The starting design was a 64-residue minibinder with three helices, modelled against an ASCH domain-containing protein from Bacteroidota. All structures and binding outcomes described here came from computational prediction, and none was measured.

Target sequence: MKALSIKQPWASLIANGIKDIENRTWKTNFRGRIYIHASSKPASWNDLNSQQRKLVGISDCRQWDLYSAIIGEVDVIDCVINHESIWAEKISESDFQLSVILNVKPKPIYNWVLANAVFYDKPIFNVKGKLSFWEFEK

Starting binder sequence: QIDYKAIFRKRLKAEYDKAGGMSMRALAKAADEVKQFLLNEGMTNAEWAEVEALIPKRAKEAQQ

Predicted starting complex, target first:
Amino acid sequence: MKALSIKQPWASLIANGIKDIENRTWKTNFRGRIYIHASSKPASWNDLNSQQRKLVGISDCRQWDLYSAIIGEVDVIDCVINHESIWAEKISESDFQLSVILNVKPKPIYNWVLANAVFYDKPIFNVKGKLSFWEFEK
Amino acid sequence: QIDYKAIFRKRLKAEYDKAGGMSMRALAKAADEVKQFLLNEGMTNAEWAEVEALIPKRAKEAQQ
Repeated sequence: MKALSIKQPWASLIANGIKDIENRTWKTNFRGRIYIHASSKPASWNDLNSQQRKLVGISDCRQWDLYSAIIGEVDVIDCVINHESIWAEKISESDFQLSVILNVKPKPIYNWVLANAVFYDKPIFNVKGKLSFWEFEK
Repeated sequence: QIDYKAIFRKRLKAEYDKAGGMSMRALAKAADEVKQFLLNEGMTNAEWAEVEALIPKRAKEAQQ
């Protein structure tokens, strides 16, 4: 089955069903279930905005210390631009106008819509991640 | 008179082309960096406001 490497805390937020978007600079036509792989290096907690911090603060999300591990599964159900979710990285009007001024067509930020997340009781540890989708066999 | 719109566009386009193209995320970051560079070189906030005012406002459009 396909796996996707995601930095903490985003990996655990997805596996707990709190984060319903994965933001990527590339489009996917893939629809189906993937393993959630927590990568070896974390992201920064400073990347959460105030609205996201509020949601995390009232959520019972745990196990942020899982790295290099398959921690759960989730469905990829759509791939869109400017999704309404608080987790969606959006293209602002001013950012769009930069592309007009330069007369270029940069790749947009794609919001991969996620559903039906499952967090494993027993993660599979000591798993090295790979770029993009990659195949993992339990 | 310094034409900050032309300088901003030229510098940003040079970064875009040097990278071989950019994502929207990278382009927005590069634009902020060019703005900050020009402010540090003596561009005033009033001069930046003129650059910003020349950027047309549009209705939201779908992108690929």

The binder sat around a target helix and its flanking loops. Binder F8, just ahead of helix 1, lay against target L98, while R9, L12, K13 and Y16 of that helix covered target I101, L102 and V104. From helix 2, binder L27 and A31 also met target L98, M24 nestled among target I91, D95 and P106, and R25 formed a salt bridge with target E89. The backbones of binder M22 and M24 hydrogen-bonded to that of target K107. From helix 3, binder I55 rested on target Q97 and I101, and the backbone of binder P56 hydrogen-bonded to Q97.

Each mutation was made in the binder, on the best design so far, called the current lead.

The first design carried A28K, in helix 2, and was computed to be favorable. Alanine had only grazed target D95 and L98. Lysine lay along D95, formed a salt bridge with it and donated a hydrogen bond to the backbone of target K90. A long side chain with a positive tip probably suited this pairing of a carboxylate and a backbone carbonyl. The pose also shifted, bringing binder L12, Y16 and L27 against target L98, L102 and S99, respectively, while binder K13 left target V104. This design became the current lead.

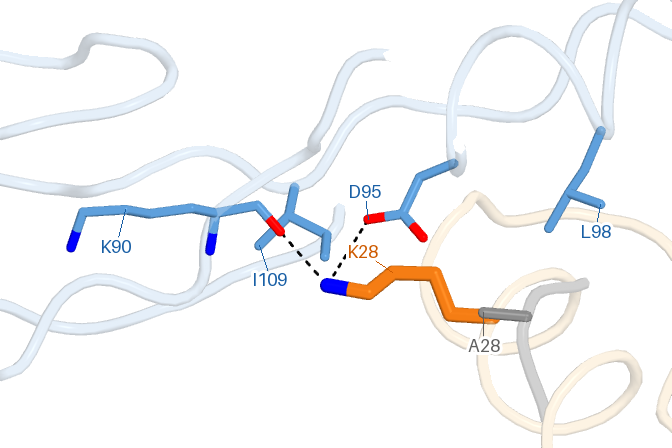
A28K beside target K90, D95, L98 and I109, with the old side chain in gray, the new one in orange and target residues in blue. The close-ups each come from a single predicted structure, whose polar contacts are dashed; a bond that most other predictions lack is treated as absent in the text.

K28Y, at the same position, was computed to be strongly unfavorable. Tyrosine could not reproduce the salt bridge to target D95, and its rigid ring may have been hard to fit where flexible lysine had lain. The design had no reliable pose in which to check this, and K28 stayed.

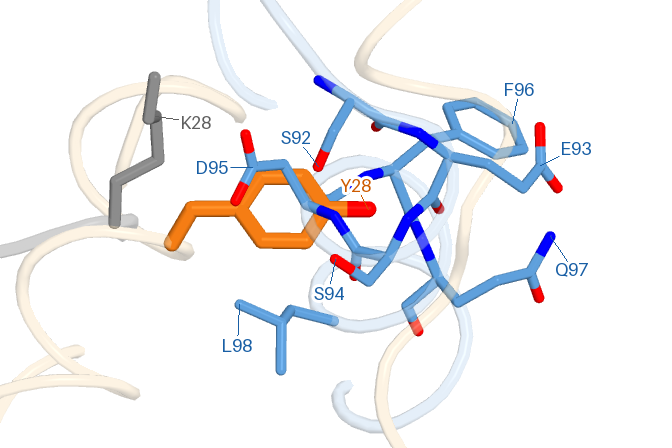
K28Y overlaid on the earlier design's pose, with target residues S92 through L98.

In the loop before helix 2, S23Q was computed to be unfavorable. Serine had rested against target T25, between the two binder residues that bonded to the backbone of target K107. The longer glutamine may have disturbed this close approach, although its own contacts could not be assigned with confidence. Serine was retained.

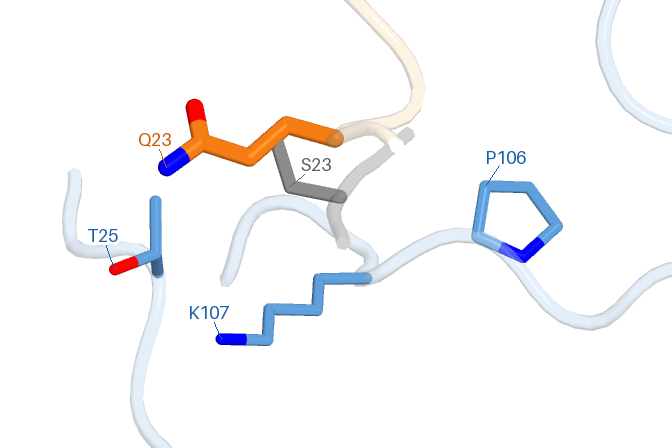
S23Q with target T25, P106 and K107.

The computed effect of A31M, in helix 2, was strongly unfavorable. The methyl group of alanine had sat directly on target L98, whereas the methionine design could not be placed dependably. A likely reason was lack of room, since a hydrophobic side chain helps only if it fits. The current lead was unchanged.

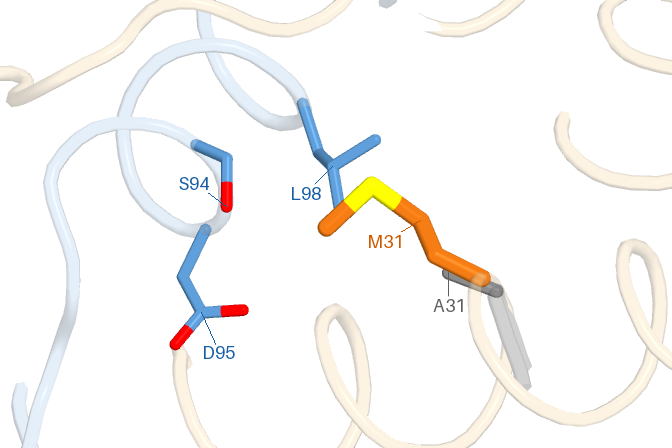
A31M superimposed on the earlier design's pose, near target S94, D95 and L98.

A59I, in helix 3, was computed to be roughly neutral. Alanine had made no lasting contact with the target, and isoleucine merely brushed target E93, a charged residue with little to offer a hydrocarbon side chain. Binder M24 gained a contact with target P108, but the mutation was not carried forward.

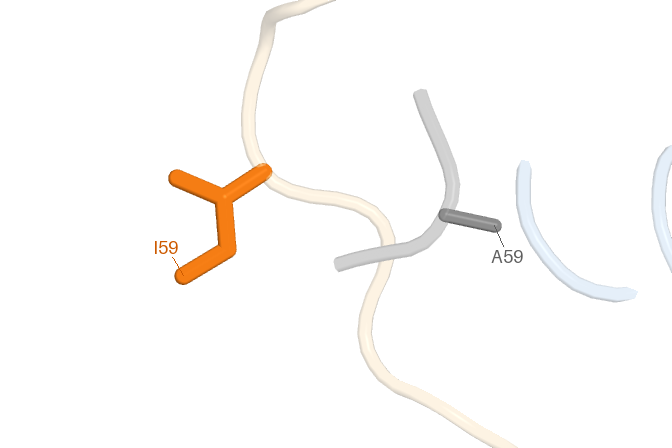
A59I with the old binder laid onto the new pose and no target residue near enough to draw.

Y16L, in helix 1, came out as strongly unfavorable in the computation. Tyrosine had spanned target L102 and V104, and with leucine no trustworthy pose emerged. Leucine is hydrophobic too, so the reach and broad face of the ring probably mattered more than greasiness alone. Tyrosine was kept.

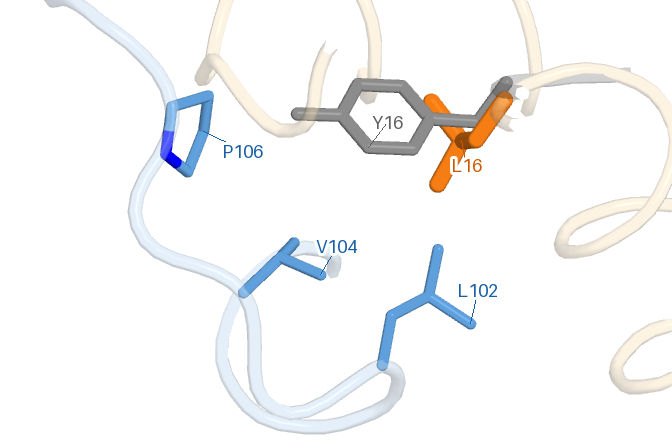
Y16L placed on the earlier design's pose, with target L102, V104 and P106.

With K57S, in helix 3, the computed outcome was essentially unchanged. The backbone of binder K57 had hydrogen-bonded to target Q97, whereas serine held no persistent contact. Elsewhere, binder R25 gained a hydrogen bond to the backbone of target N23, which may have offset the loss. The current lead kept its lysine.

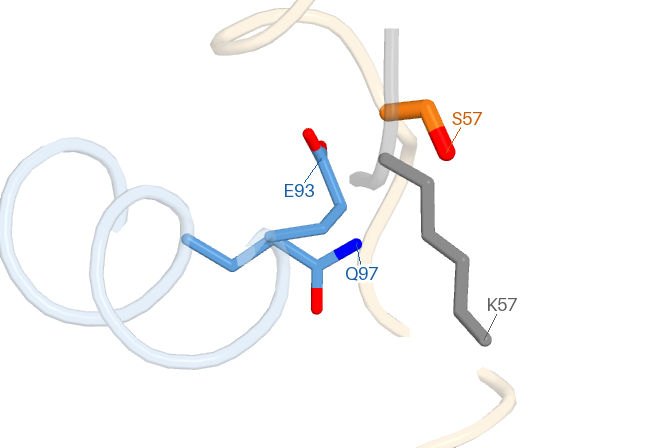
K57S with target E93 and Q97.

F37Q, in helix 2, was computed to be favorable. Neither phenylalanine nor glutamine touched the target consistently. Binder M24 gained packing against target P108, but that had also happened with the neutral A59I, so the contacts did not explain the result. The design became the current lead, carrying A28K and F37Q.

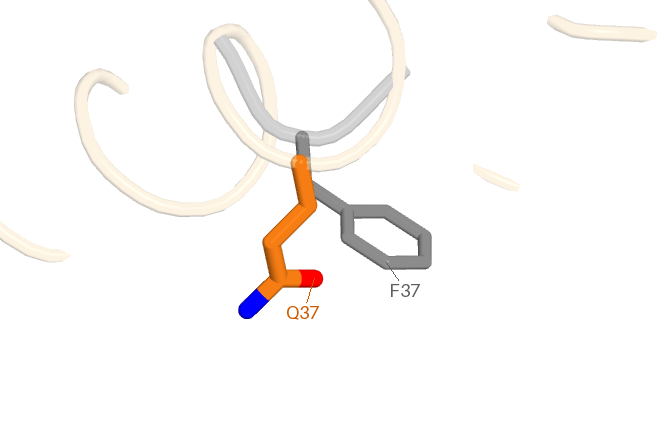
F37Q, with no target residue close enough to be shown.

A31I was computed to be strongly unfavorable and was set aside. It replaced the small helix 2 contact on target L98 with a branched side chain, and the binder's placement became uncertain. Flexible methionine and stiffer isoleucine had now fared alike here, which suggested that added bulk was the shared problem.

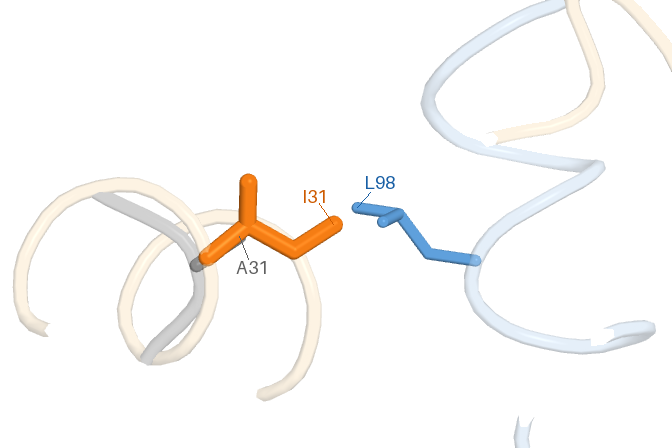
A31I overlaid on the earlier design's pose, next to target L98.

In helix 1, L12F gave a strongly unfavorable computed outcome. Leucine had fitted against both target L98 and L102, in the middle of the hydrophobic patch. No convincing pose was found with phenylalanine, whose larger, flat ring may have been the wrong shape for that space. L12 remained.

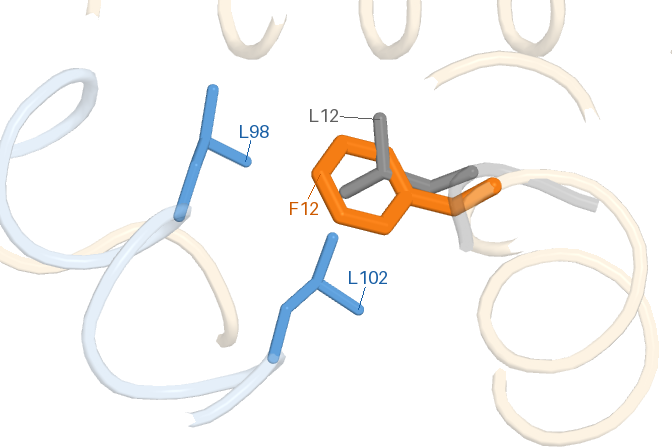
L12F superimposed on the earlier design's pose, with target L98 and L102.

The neighboring mutation K13H was computed to be unfavorable. Histidine lay against target L102 just as lysine had, but binder M24 lost its packing with target P108, and binder R25 lost its packing with target T25. The shorter ring may have altered how the binder was seated, with effects across the interface. The mutation was dropped.

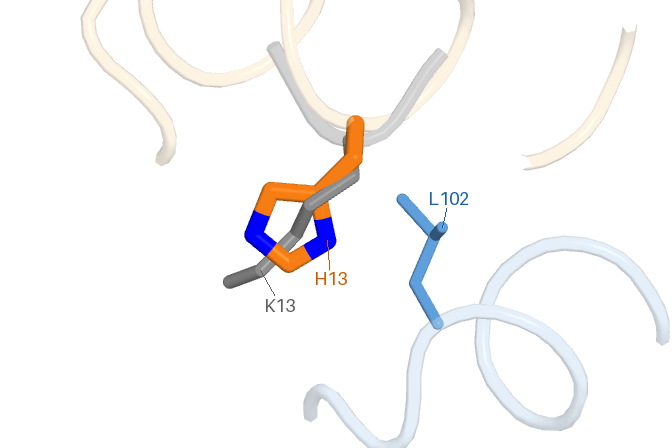
K13H beside target L102.

K28Y was tried again, now alongside F37Q, and was again computed to be strongly unfavorable. It removed the lysine that linked target D95 and the backbone of target K90, and left no reliable pose. The change at binder position 37 had not rescued tyrosine, and the current lead stood.

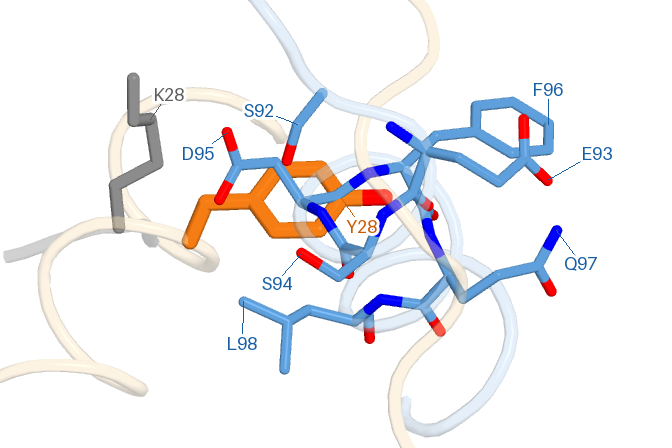
K28Y laid onto the earlier design's pose, alongside target S92 through L98.

For K13Y, the computed result was unfavorable. Tyrosine preserved the contact with target L102, but binder Y16 lost its own contact there, and binder K28 lost its hydrogen bond to target K90. Both rings tried at position 13 thus held the local contact while others slipped, suggesting that the flexibility or charge of lysine suited the site better. K13 stayed.

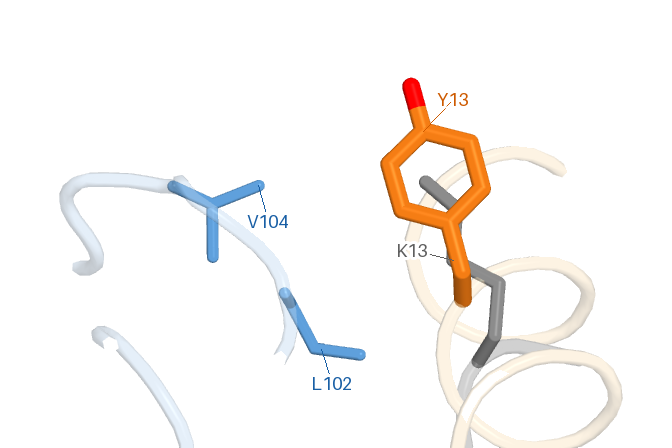
K13Y with target L102 and V104.

Removing the side chain at position 28, with K28G, was computed to be unfavorable. Glycine only skimmed target D95, without the salt bridge or the hydrogen bond to target K90. Binder Y16, M24 and R25 lost packing with target L102, P108 and T25, respectively, although binder K13 regained target V104. Lysine was retained, having outperformed alanine, tyrosine and glycine, most plausibly because it alone combined reach with positive charge.

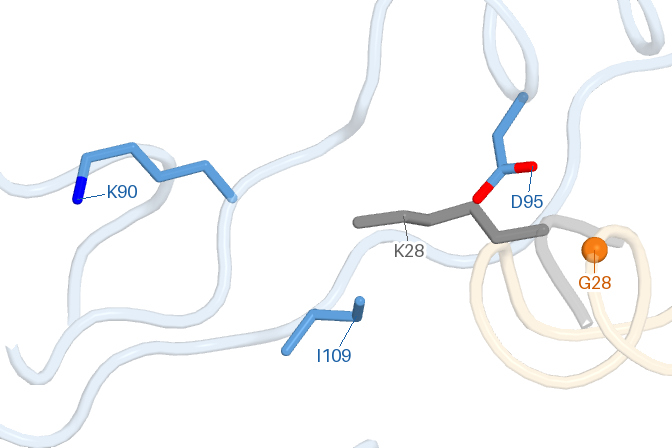
K28G near target K90, D95 and I109.

R9I, in helix 1, was computed to be favorable. Arginine had lain against target I101 and hydrogen-bonded to its backbone, and isoleucine kept only the packing. Binder I55 gained target L98, while binder Y16, M24 and A31 lost contacts with target L102, P108 and L98, respectively. A compact nonpolar partner may have suited I101 better than a long charged one, although the mixed contact changes left the cause uncertain. R9I joined A28K and F37Q in the current lead.

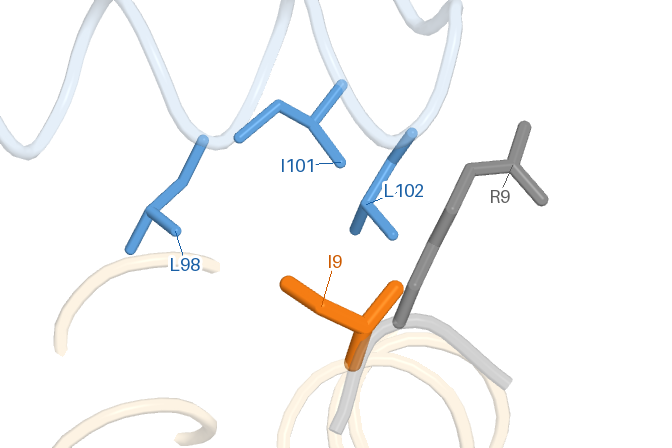
R9I with target L98, I101 and L102.

Y16A was computed to be strongly unfavorable. In the current lead, tyrosine had rested on target V104, and cutting it back to a methyl group left the binder without a well-defined pose. Together with Y16L, this pointed to a need for a large, probably aromatic side chain here, and Y16 was kept.

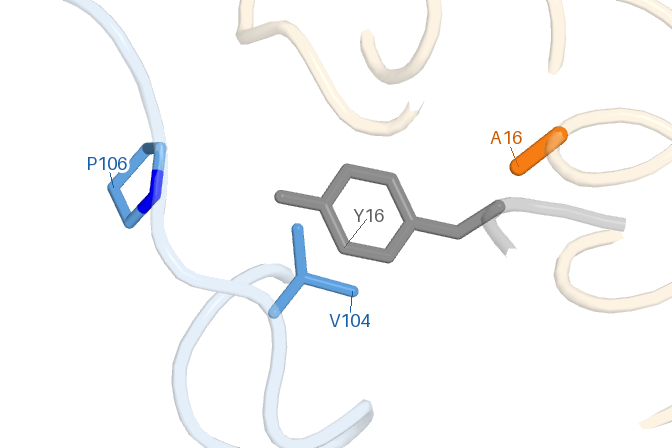
Y16A placed on the earlier design's pose, with target V104 and P106.

Just before helix 1, F8P had a favorable computed effect. Phenylalanine had touched target L98, whereas proline made no sustained contact. The gains appeared in helix 3, where binder A59 settled against target Q97 and V100, and binder R58 traded its packing and salt bridge with target E93 for packing on target I101. Removing the bulky ring may have let helix 3 lie closer along the target helix, and proline is often well tolerated where a helix begins. F8P was added to the current lead.

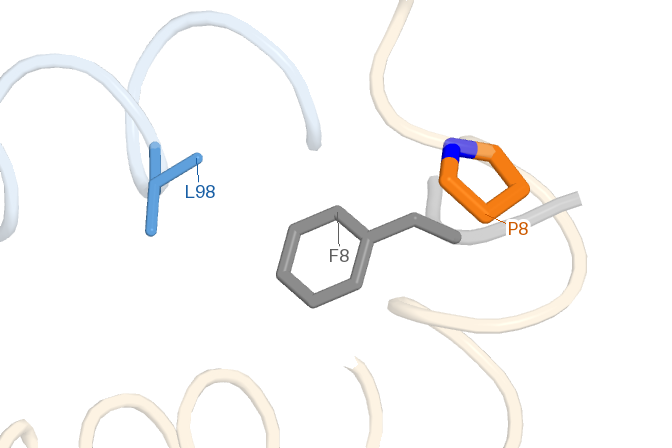
F8P with target L98.

R58G, in helix 3, was computed to be unfavorable. Arginine had leaned on target I101, which glycine scarcely reached. The long stem of arginine can serve as a nonpolar surface, and glycine also tends to loosen helices, so either effect could have contributed. R58 was retained.

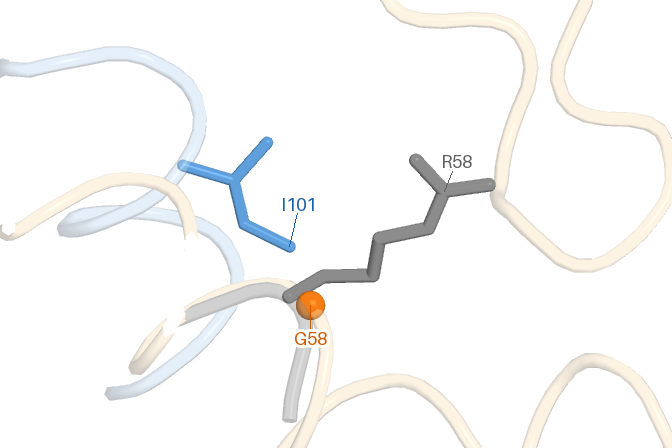
R58G beside target I101.

The best design overall was the one produced by F8P, carrying F8P, R9I, A28K and F37Q. It was computed to be far more favorable than the start, and its interface was predicted with confidence.

Final binder sequence: QIDYKAIPIKRLKAEYDKAGGMSMRALKKAADEVKQQLLNEGMTNAEWAEVEALIPKRAKEAQQ

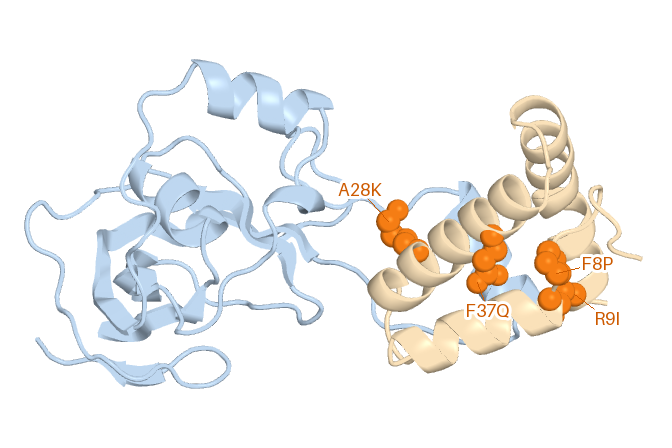
The whole final complex, with the target in pale blue, the binder in pale orange and the side chains that differ from the start as orange spheres.

Taken together, the predictions favored a binder that covered the target's hydrophobic L98, V100, I101, L102 and V104 with side chains of well-matched size. On binder helix 1, that meant isoleucine at 9 against target I101, leucine at 12 against L98 and L102, flexible lysine at 13 against L102, and tyrosine at 16 across L102 and V104. Binder L27 added packing from helix 2, and I55, P56, R58, A59, A62 and Q63 lined the target helix from helix 3. Proline at binder position 8 and glutamine at 37 were preferred to phenylalanine without steadily touching the target themselves.

Beside this patch, the predictions favored a long, positive side chain at binder position 28, where lysine reached target D95 and the backbone of target K90. The best design also kept the salt bridge from binder R25 to target E89, the packing of binder M24 and the backbone bonds from binder M22 and M24 to target K107, although those binder positions were never varied. The changes to avoid in the binder, according to the predictions, were added bulk at 12, 23 and 31, rings at 13 and 28, smaller side chains at 16, and glycine at 28 or 58.